Designing a small protein to bind Cas2

How does a small protein hold on to a surface crowded with charge? Lysine and arginine have charged tips that water solvates well, but also long hydrocarbon stems that can be buried. The site here, on the CRISPR-associated endoribonuclease Cas2 from Leptotrichiaceae, combines a helix rich in these residues with hydrophobic side chains on neighbouring strands and loops.

Target sequence: MRLLVYFDLPVSTKLERKQAQDFRKNLLSEGFIMMQFSCYSRFCRNDAESSKYFNRVKKLSNKLSGGEVRILKITNKQYENMLILVKEPKLSEIKLSKNPLVIF

Starting binder, 79 residues: SDYELLADLAERIVAYLESQGWEVERDKDGYFFVSKDNVEIIVDVMFDASGEPFLMLVFYDLDKGEMIEEIQIKPEDVQ

Co-folded model of the target and the binder:
């Protein structure tokens, strides 16, 4: 199964942008990978692991001064069946939507 | 090392942007804040859960208060 973390954080001030950067850094260090900008996923072996990392994201989110963080647990089948669609594309936006860098 | 490769790339990117008139600040945590007009780029080397390094670039539109783009570069992407 996988955890999906989708966030929309305030980024109007430098402090807010730094908090958003720290949040990304912490997600990556916890084993999340970027699917696309502001959307991260983590593979979880079982329900116990998914609950552990759900709680870790909740803890990280408590450090944020605002915005939204959404967490969804999905099956591996659901993740594999995800459709990738491109709308109003620019070349850079197409590359970002179709080819997020994966860190292994 | 892979970290040194990415750190050197980060510094070369930042130096190039500075030569093109971008303002550069590096904070105490090592983040580069690189800005010109309404665009800010935050540049840093981060690590995944396995300890593997990657270069992160995040682009902001300061007028709209929005993130534009998020790019990750791995050591194998550098040629």
């Amino acid at each position: 199964m996988r955890l999906l973390v989708y966030f929309d954080l305030p980024v109007s001030t430098k402090l807010e942008r730094k908090q958003a950067q720290d949040f990304r850094k912490n997600l990556l260090s916890e084993g999340f990978i970027m699917m696309q900008f502001s959307c991260y996923s983590r593979f979880c072996r079982n329900d116990a692991e998914s609950s552990k990392y759900f709680n870790r994201v909740k803890k990280l989110s408590n450090k944020l001064s605002g915005g939204e963080v959404r967490i969804l647990k999905i099956t591996n089948k659901q993740y594999e069946n995800m459709l990738i669609l491109v709308k109003e594309p620019k070349l850079s936006e197409i590359k970002l939507s179709k080819n997020p860098l994966v860190i292994f | 090392s892979d970290y040194e490769l990415l750190a050197d790339l980060a510094e070369r990117i930042v130096a190039y942007l500075e030569s093109q008139g971008w303002e550069v600040e590096r904070d105490k945590d090592g983040y580069f804040f690189v800005s010109k007009d309404n665009v800010e780029i935050i540049v840093d080397v981060m690590f995944d859960a396995s300890g593997e390094p990657f270069l992160m670039l995040v682009f902001y539109d300061l007028d709209k208060g929005e993130m534009i783009e998020e790019i990750q570069i791995k050591p194998e992407d550098v040629q």

Every structure and binding effect described here is a computational prediction, and none has been measured. A script chooses the mutations, all in the binder. Each variant is built from and compared with the working design, meaning the best one up to that point.

1. Does F33L/D44E give the target a stronger partner than the starting design? Prediction: no, a far weaker one. In the starting binder, F33 on strand 2 rests against target K14, and D44 on strand 3 forms a salt bridge with target K25. The variant has no reliable modelled placement, so its contacts cannot be read. Losing the flat ring or lengthening the acid could each be responsible.

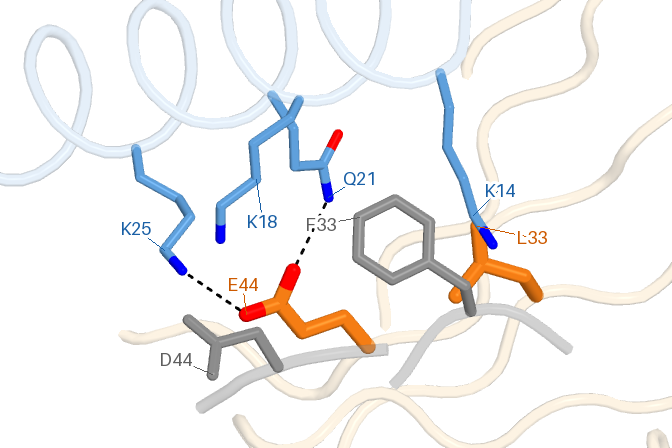
F33L/D44E near target K14, K18, Q21 and K25, with old side chains in gray, new ones in orange and target residues in blue. Here and below, any dashes link polar atoms that lie close in one sampled model; the text follows the consensus of the predictions, so the two can differ.

2. What does Y60F/E69D do to binding? Prediction: nothing. On the binder's strand 4, phenylalanine keeps Y60's contacts with target V11 and R17 but lacks the hydroxyl that hydrogen-bonds to target R24. Binder position 69, previously without a steady partner, only brushes target F37 and L91. The hydroxyl appears dispensable, though the variant is not adopted.

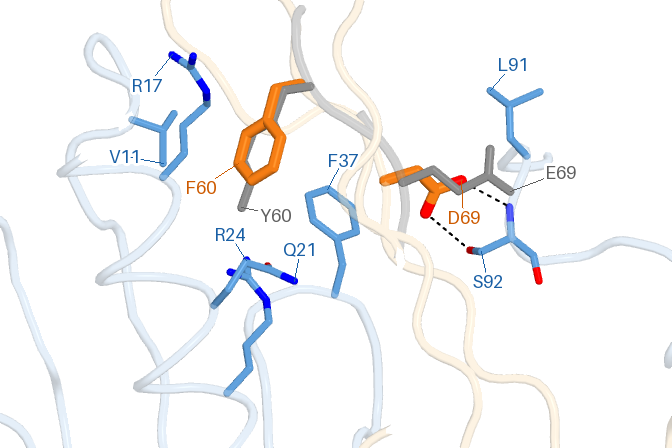
Y60F/E69D with target V11, R17, R24, F37 and L91.

3. Can E25Q/F33A/I73L be regarded as beneficial? Prediction: no, it is detrimental to binding. The salt bridge from E25, on the binder's strand 1, to target K14 becomes a neutral hydrogen bond, and alanine at binder position 33 no longer reaches that lysine. Binder position 73 makes no steady contact either way. A likely explanation is that target K14 loses both a countercharge and cover for its stem.

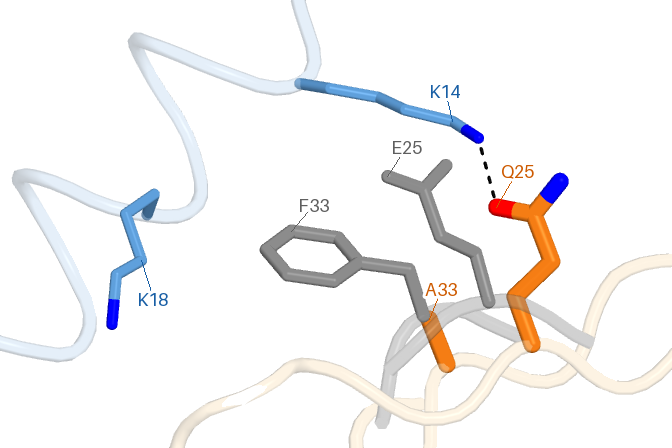
E25Q/F33A beside target K14 and K18.

4. Does D44E/V58M improve binding? Prediction: no, it is a regression. Binder E44 still pairs with target K25, and M58 on strand 4 touches target R24 as valine did. However, binder I42 and M46 lose contact with target Q21, and binder Y60 loses its hydrogen bond. The longer side chains may keep their own partners while holding their neighbours away from the helix.

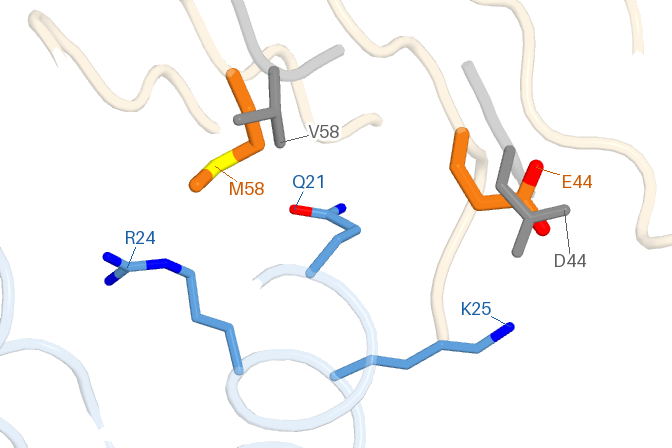
D44E/V58M facing target Q21, R24 and K25.

5. Is V39R/Q72I favourable or unfavourable for binding? Prediction: favourable. On the binder's strand 5, isoleucine takes over glutamine's contact with target M34, and a nonpolar side chain plausibly suits methionine better. Binder position 39 on strand 3 goes from no steady contact to grazing target F104, while binder Y31 gains contact with target D22. Neither mutation can take sole credit, and both enter the working design.

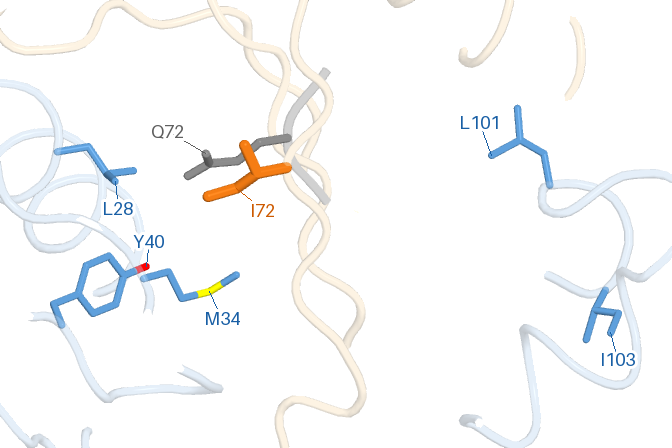
Q72I with target L28, M34 and Y40.

6. Does Y31F/I72R make a stronger partner for the target? Prediction: no, a much weaker one. Y31, on the binder's strand 2, lies across target K18, Q21, D22 and K25 and hydrogen-bonds to D22. Phenylalanine keeps only the Q21 contact. Binder R72 still meets target M34, but brings a charge to a nonpolar partner. Either change could be costly, and the working design stands.

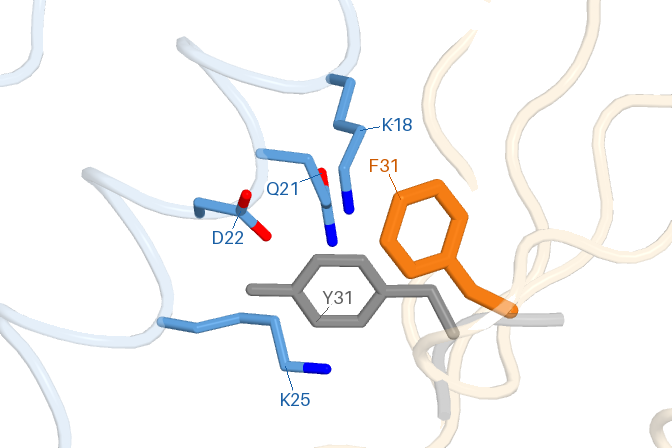
Y31F against target K18, Q21, D22 and K25.

7. How would you sum up the binding effect of K28E/D29E/E70H? Prediction: a large improvement. Binder position 28 has no steady contact before or after. In the adjoining loop, E29 keeps aspartate's salt bridge to target K18 without its close approach to the like-charged target D22. On strand 5, binder H70 retains contact with target F37 but gives up glutamate's interactions with target R24, M34 and Y40.

The binder also shifts, bringing its M56 against target F37, M46 against target R24 and A49 against target G31. Less repulsion and a better seating may outweigh the lost salt bridge, though the contributions cannot be separated. All three mutations are carried forward.

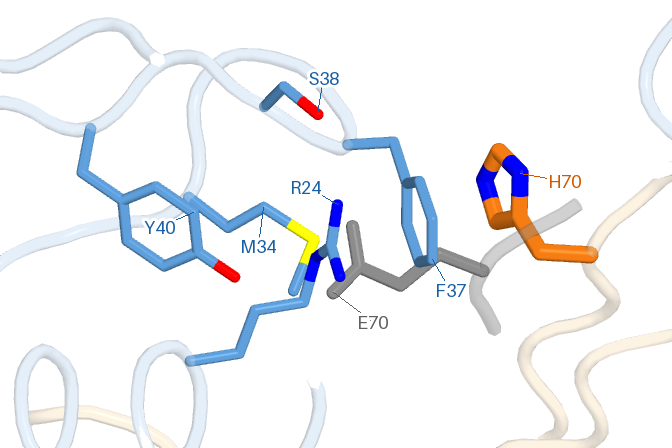
E70H among target R24, M34, F37 and Y40.

8. Is L9V/E40Y/V58A beneficial for engaging the target? Prediction: no, it is severely detrimental. E40, on the binder's strand 3, both lies along target R17 and pairs with its charge, whereas tyrosine offers only the contact. Binder A58 still touches target F37 with a smaller side chain, and V9, in the binder's helix, just reaches target L96. Binder E29 and Y31 also lose target K18. The missing acid is a plausible cause, but not an isolated one.

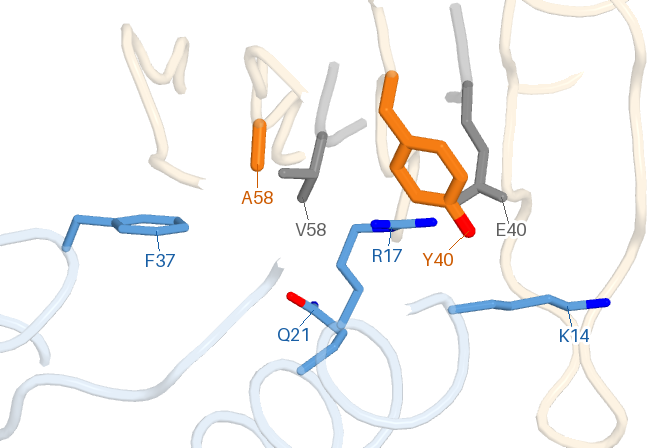
E40Y/V58A with target K14, R17, Q21 and F37.

9. Does F33Y/E40R/M67R represent an improvement in binding? Prediction: no, a major regression. The original binder residues meet target K14, R17 and F37, respectively, but the variant yields no trustworthy docked structure. Chemistry suggests a reason: one arginine replaces the countercharge to target R17, and the other replaces a hydrophobic contact on strand 5. The effect of the added tyrosine hydroxyl is unknown.

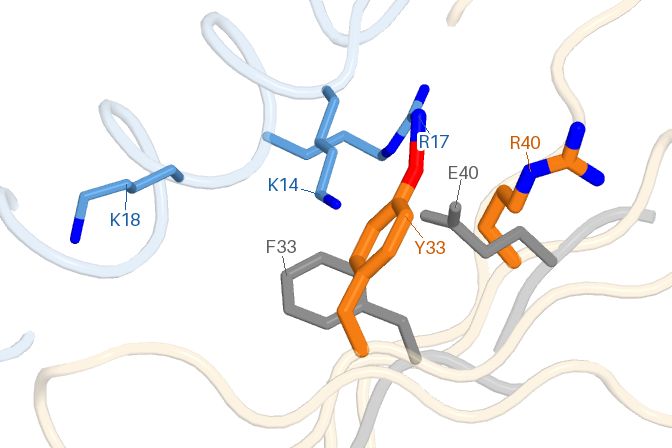
F33Y/E40R near target K14, R17 and K18.

10. Which way does V45E/M56Q move binding? Prediction: in a strongly unfavourable direction. M56, on the binder's strand 4, sits against target F37. Glutamine instead hydrogen-bonds to target Q21, and the binder shifts. Binder position 45 only skims target K25, even as an acid. The new hydrogen bond may be poor compensation for the hydrophobic contact, and replacing valine could also unsettle the binder's sheet.

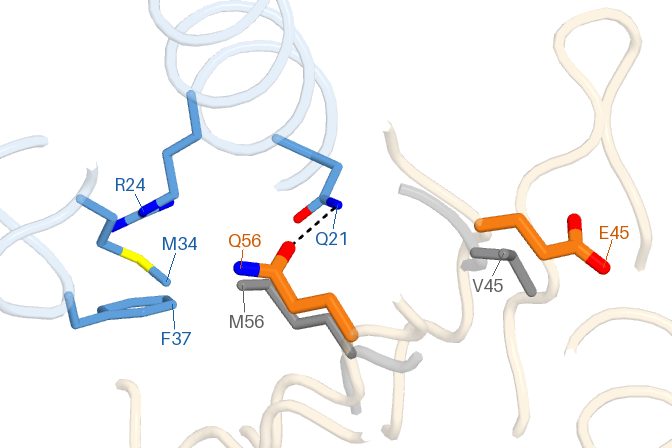
V45E/M56Q with target Q21, R24, M34 and F37.

11. Would D44Y/F54V/E69T give the target a stronger partner? Prediction: no, a far weaker one. Tyrosine at binder position 44 trades the salt bridge with target K25 for contact and a hydrogen bond with target Q21. On the binder's strand 4, V54 falls short of target L28, which phenylalanine reached. Binder T69 loses only a faint touch on target S92. The binder moves, perhaps because a charged and a hydrophobic anchor disappear together.

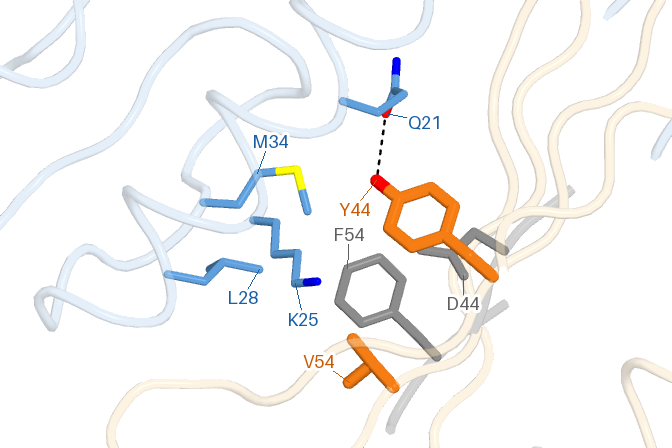
D44Y/F54V facing target Q21, K25, L28 and M34.

12. What is the binding consequence of S50Q? Prediction: none. Serine in this binder loop has no steady partner, and the longer glutamine merely grazes target I33. Binder E40 loses its close fit against target R17, though the salt bridge remains. Position 50 seems too peripheral for this swap to matter, and serine stays.

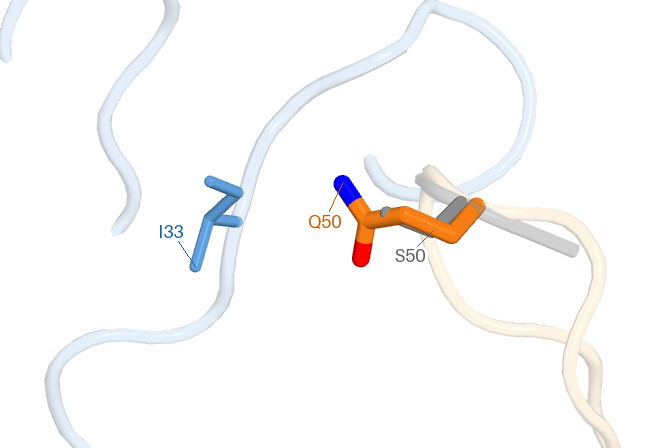
S50Q beside target I33.

13. Can Y31R/E66D/I72S be counted as beneficial? Prediction: no, it harms binding. Binder R31 forms a salt bridge with target D22, but loses tyrosine's broad contact with the helix and sits near the positive target K25. Binder S72 scarcely reaches target M34, and position 66 stays marginal to target V11. Binder E29 also loses its bridge to target K18. The new charge pair apparently cannot offset these losses.

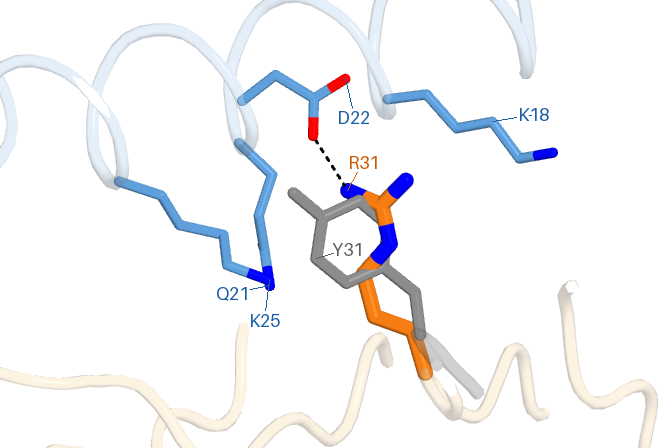
Y31R with target K18, Q21, D22 and K25.

14. Is M67F an improvement in binding? Prediction: no, it is neither better nor worse. On the binder's strand 5, phenylalanine lies against target F37 just as methionine does, and nothing changes elsewhere. Either hydrophobic side chain seems to serve, with no evident bonus for pairing aromatic rings. The working design keeps methionine.

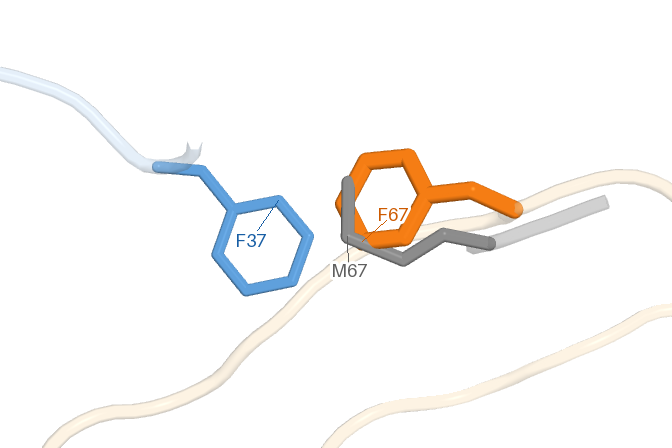
M67F next to target F37.

15. Is E40W favourable or unfavourable for binding? Prediction: very unfavourable. Tryptophan replaces the binder's acidic partner for target R17, and the complex can no longer be modelled with confidence. Aromatic rings can stack with arginine, but this lone mutation suggests that a ring is no substitute here. Bulk may contribute, although loss of the negative charge is common to the tyrosine, arginine and tryptophan variants.

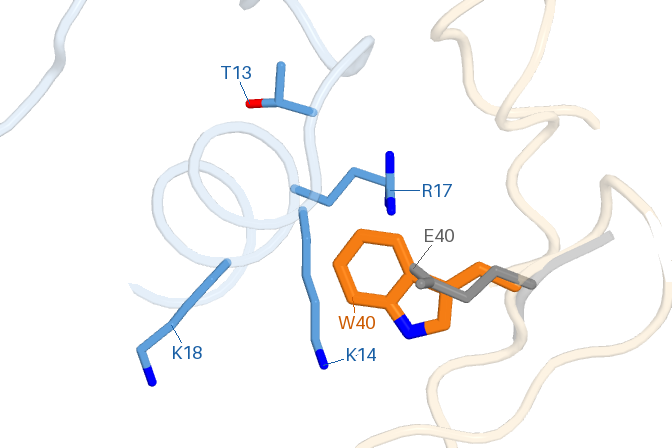
E40W laid onto the earlier design's pose, near target K14, R17 and K18.

16. Does D27E give the target a stronger partner than the working design? Prediction: yes, a stronger one. On the binder's strand 1, aspartate pairs with target K18. Glutamate, one methylene longer, lies along K18 and bridges to target K14 instead. Binder D44 gains a hydrogen bond to target Q21 and closer contact with target Q21 and K25, while binder E29 and Y31 let go of target K18. The extra reach seems to let one side chain engage both lysines, and the mutation is kept.

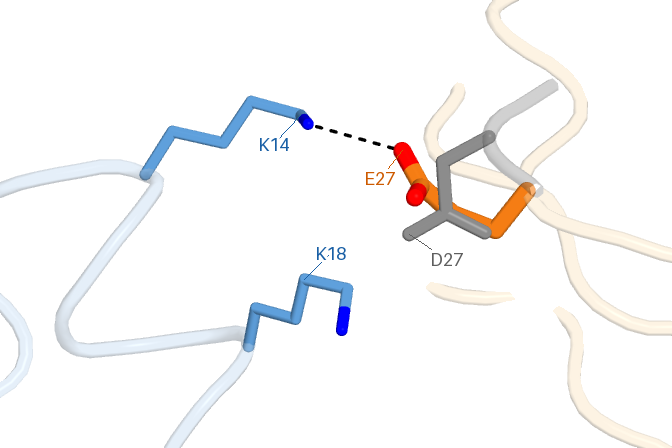
D27E with target K14 and K18.

17. How does Y31F/F33E/F47Y affect binding? Prediction: decline. Binder F31 touches target K18 and Q21 but loses the hydrogen bond to target D22 and the contact with target K25. Binder E33 adds a salt bridge to target K14 while giving up phenylalanine's contact with target K18. Binder position 47 remains on the fringe of target L28. With binder E25 and E27 already serving target K14, another acid may be worth less than the ring and hydroxyl removed.

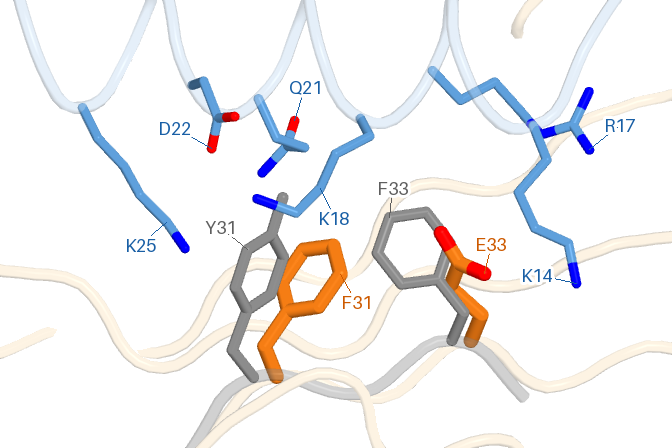
Y31F/F33E along target K14, K18, Q21, D22 and K25.

The best design overall is variant 16, which carries D27E/K28E/D29E/V39R/E70H/Q72I. It is predicted to bind far better than the starting design, with a confidently modelled interface.

Final sequence: SDYELLADLAERIVAYLESQGWEVEREEEGYFFVSKDNREIIVDVMFDASGEPFLMLVFYDLDKGEMIEHIIIKPEDVQ

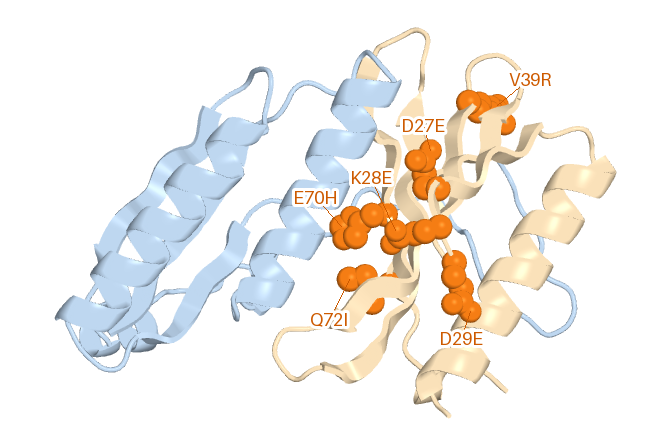
The final complex, with the target in pale blue, the binder in pale orange and side chains that differ from the start as orange spheres.

What does this target want from a binder? Along its basic helix, the predictions favour well-placed acids: binder E25 and E27 for target K14, E40 for target R17, and D44 for target K25. Length seems to matter, with glutamate preferred at 27 and aspartate apparently preferred at 44. Aromatic residues complete this face, with binder F33 covering lysine stems, Y31 hydrogen-bonding to target D22, and Y60 meeting target V11 and R17.

Beside the helix, the predictions favour largely nonpolar contact: binder F54, M56 and I72 around target L28 and M34, and binder M56, V58, H70 and methionine or phenylalanine at 67 around target F37. Binder W22, I41, F59, I71 and I73 also meet the target's C-terminal stretch, though their contribution is largely untested.

The predictions argue against removing the acid at binder position 40, replacing the rings at 31 and 33, and shrinking the hydrophobic contacts or making them polar. Only the first warning rests on a single mutation, and the others are inferred from combined changes. An added salt bridge or hydrogen bond is no guarantee of better predicted binding when it costs close contact nearby.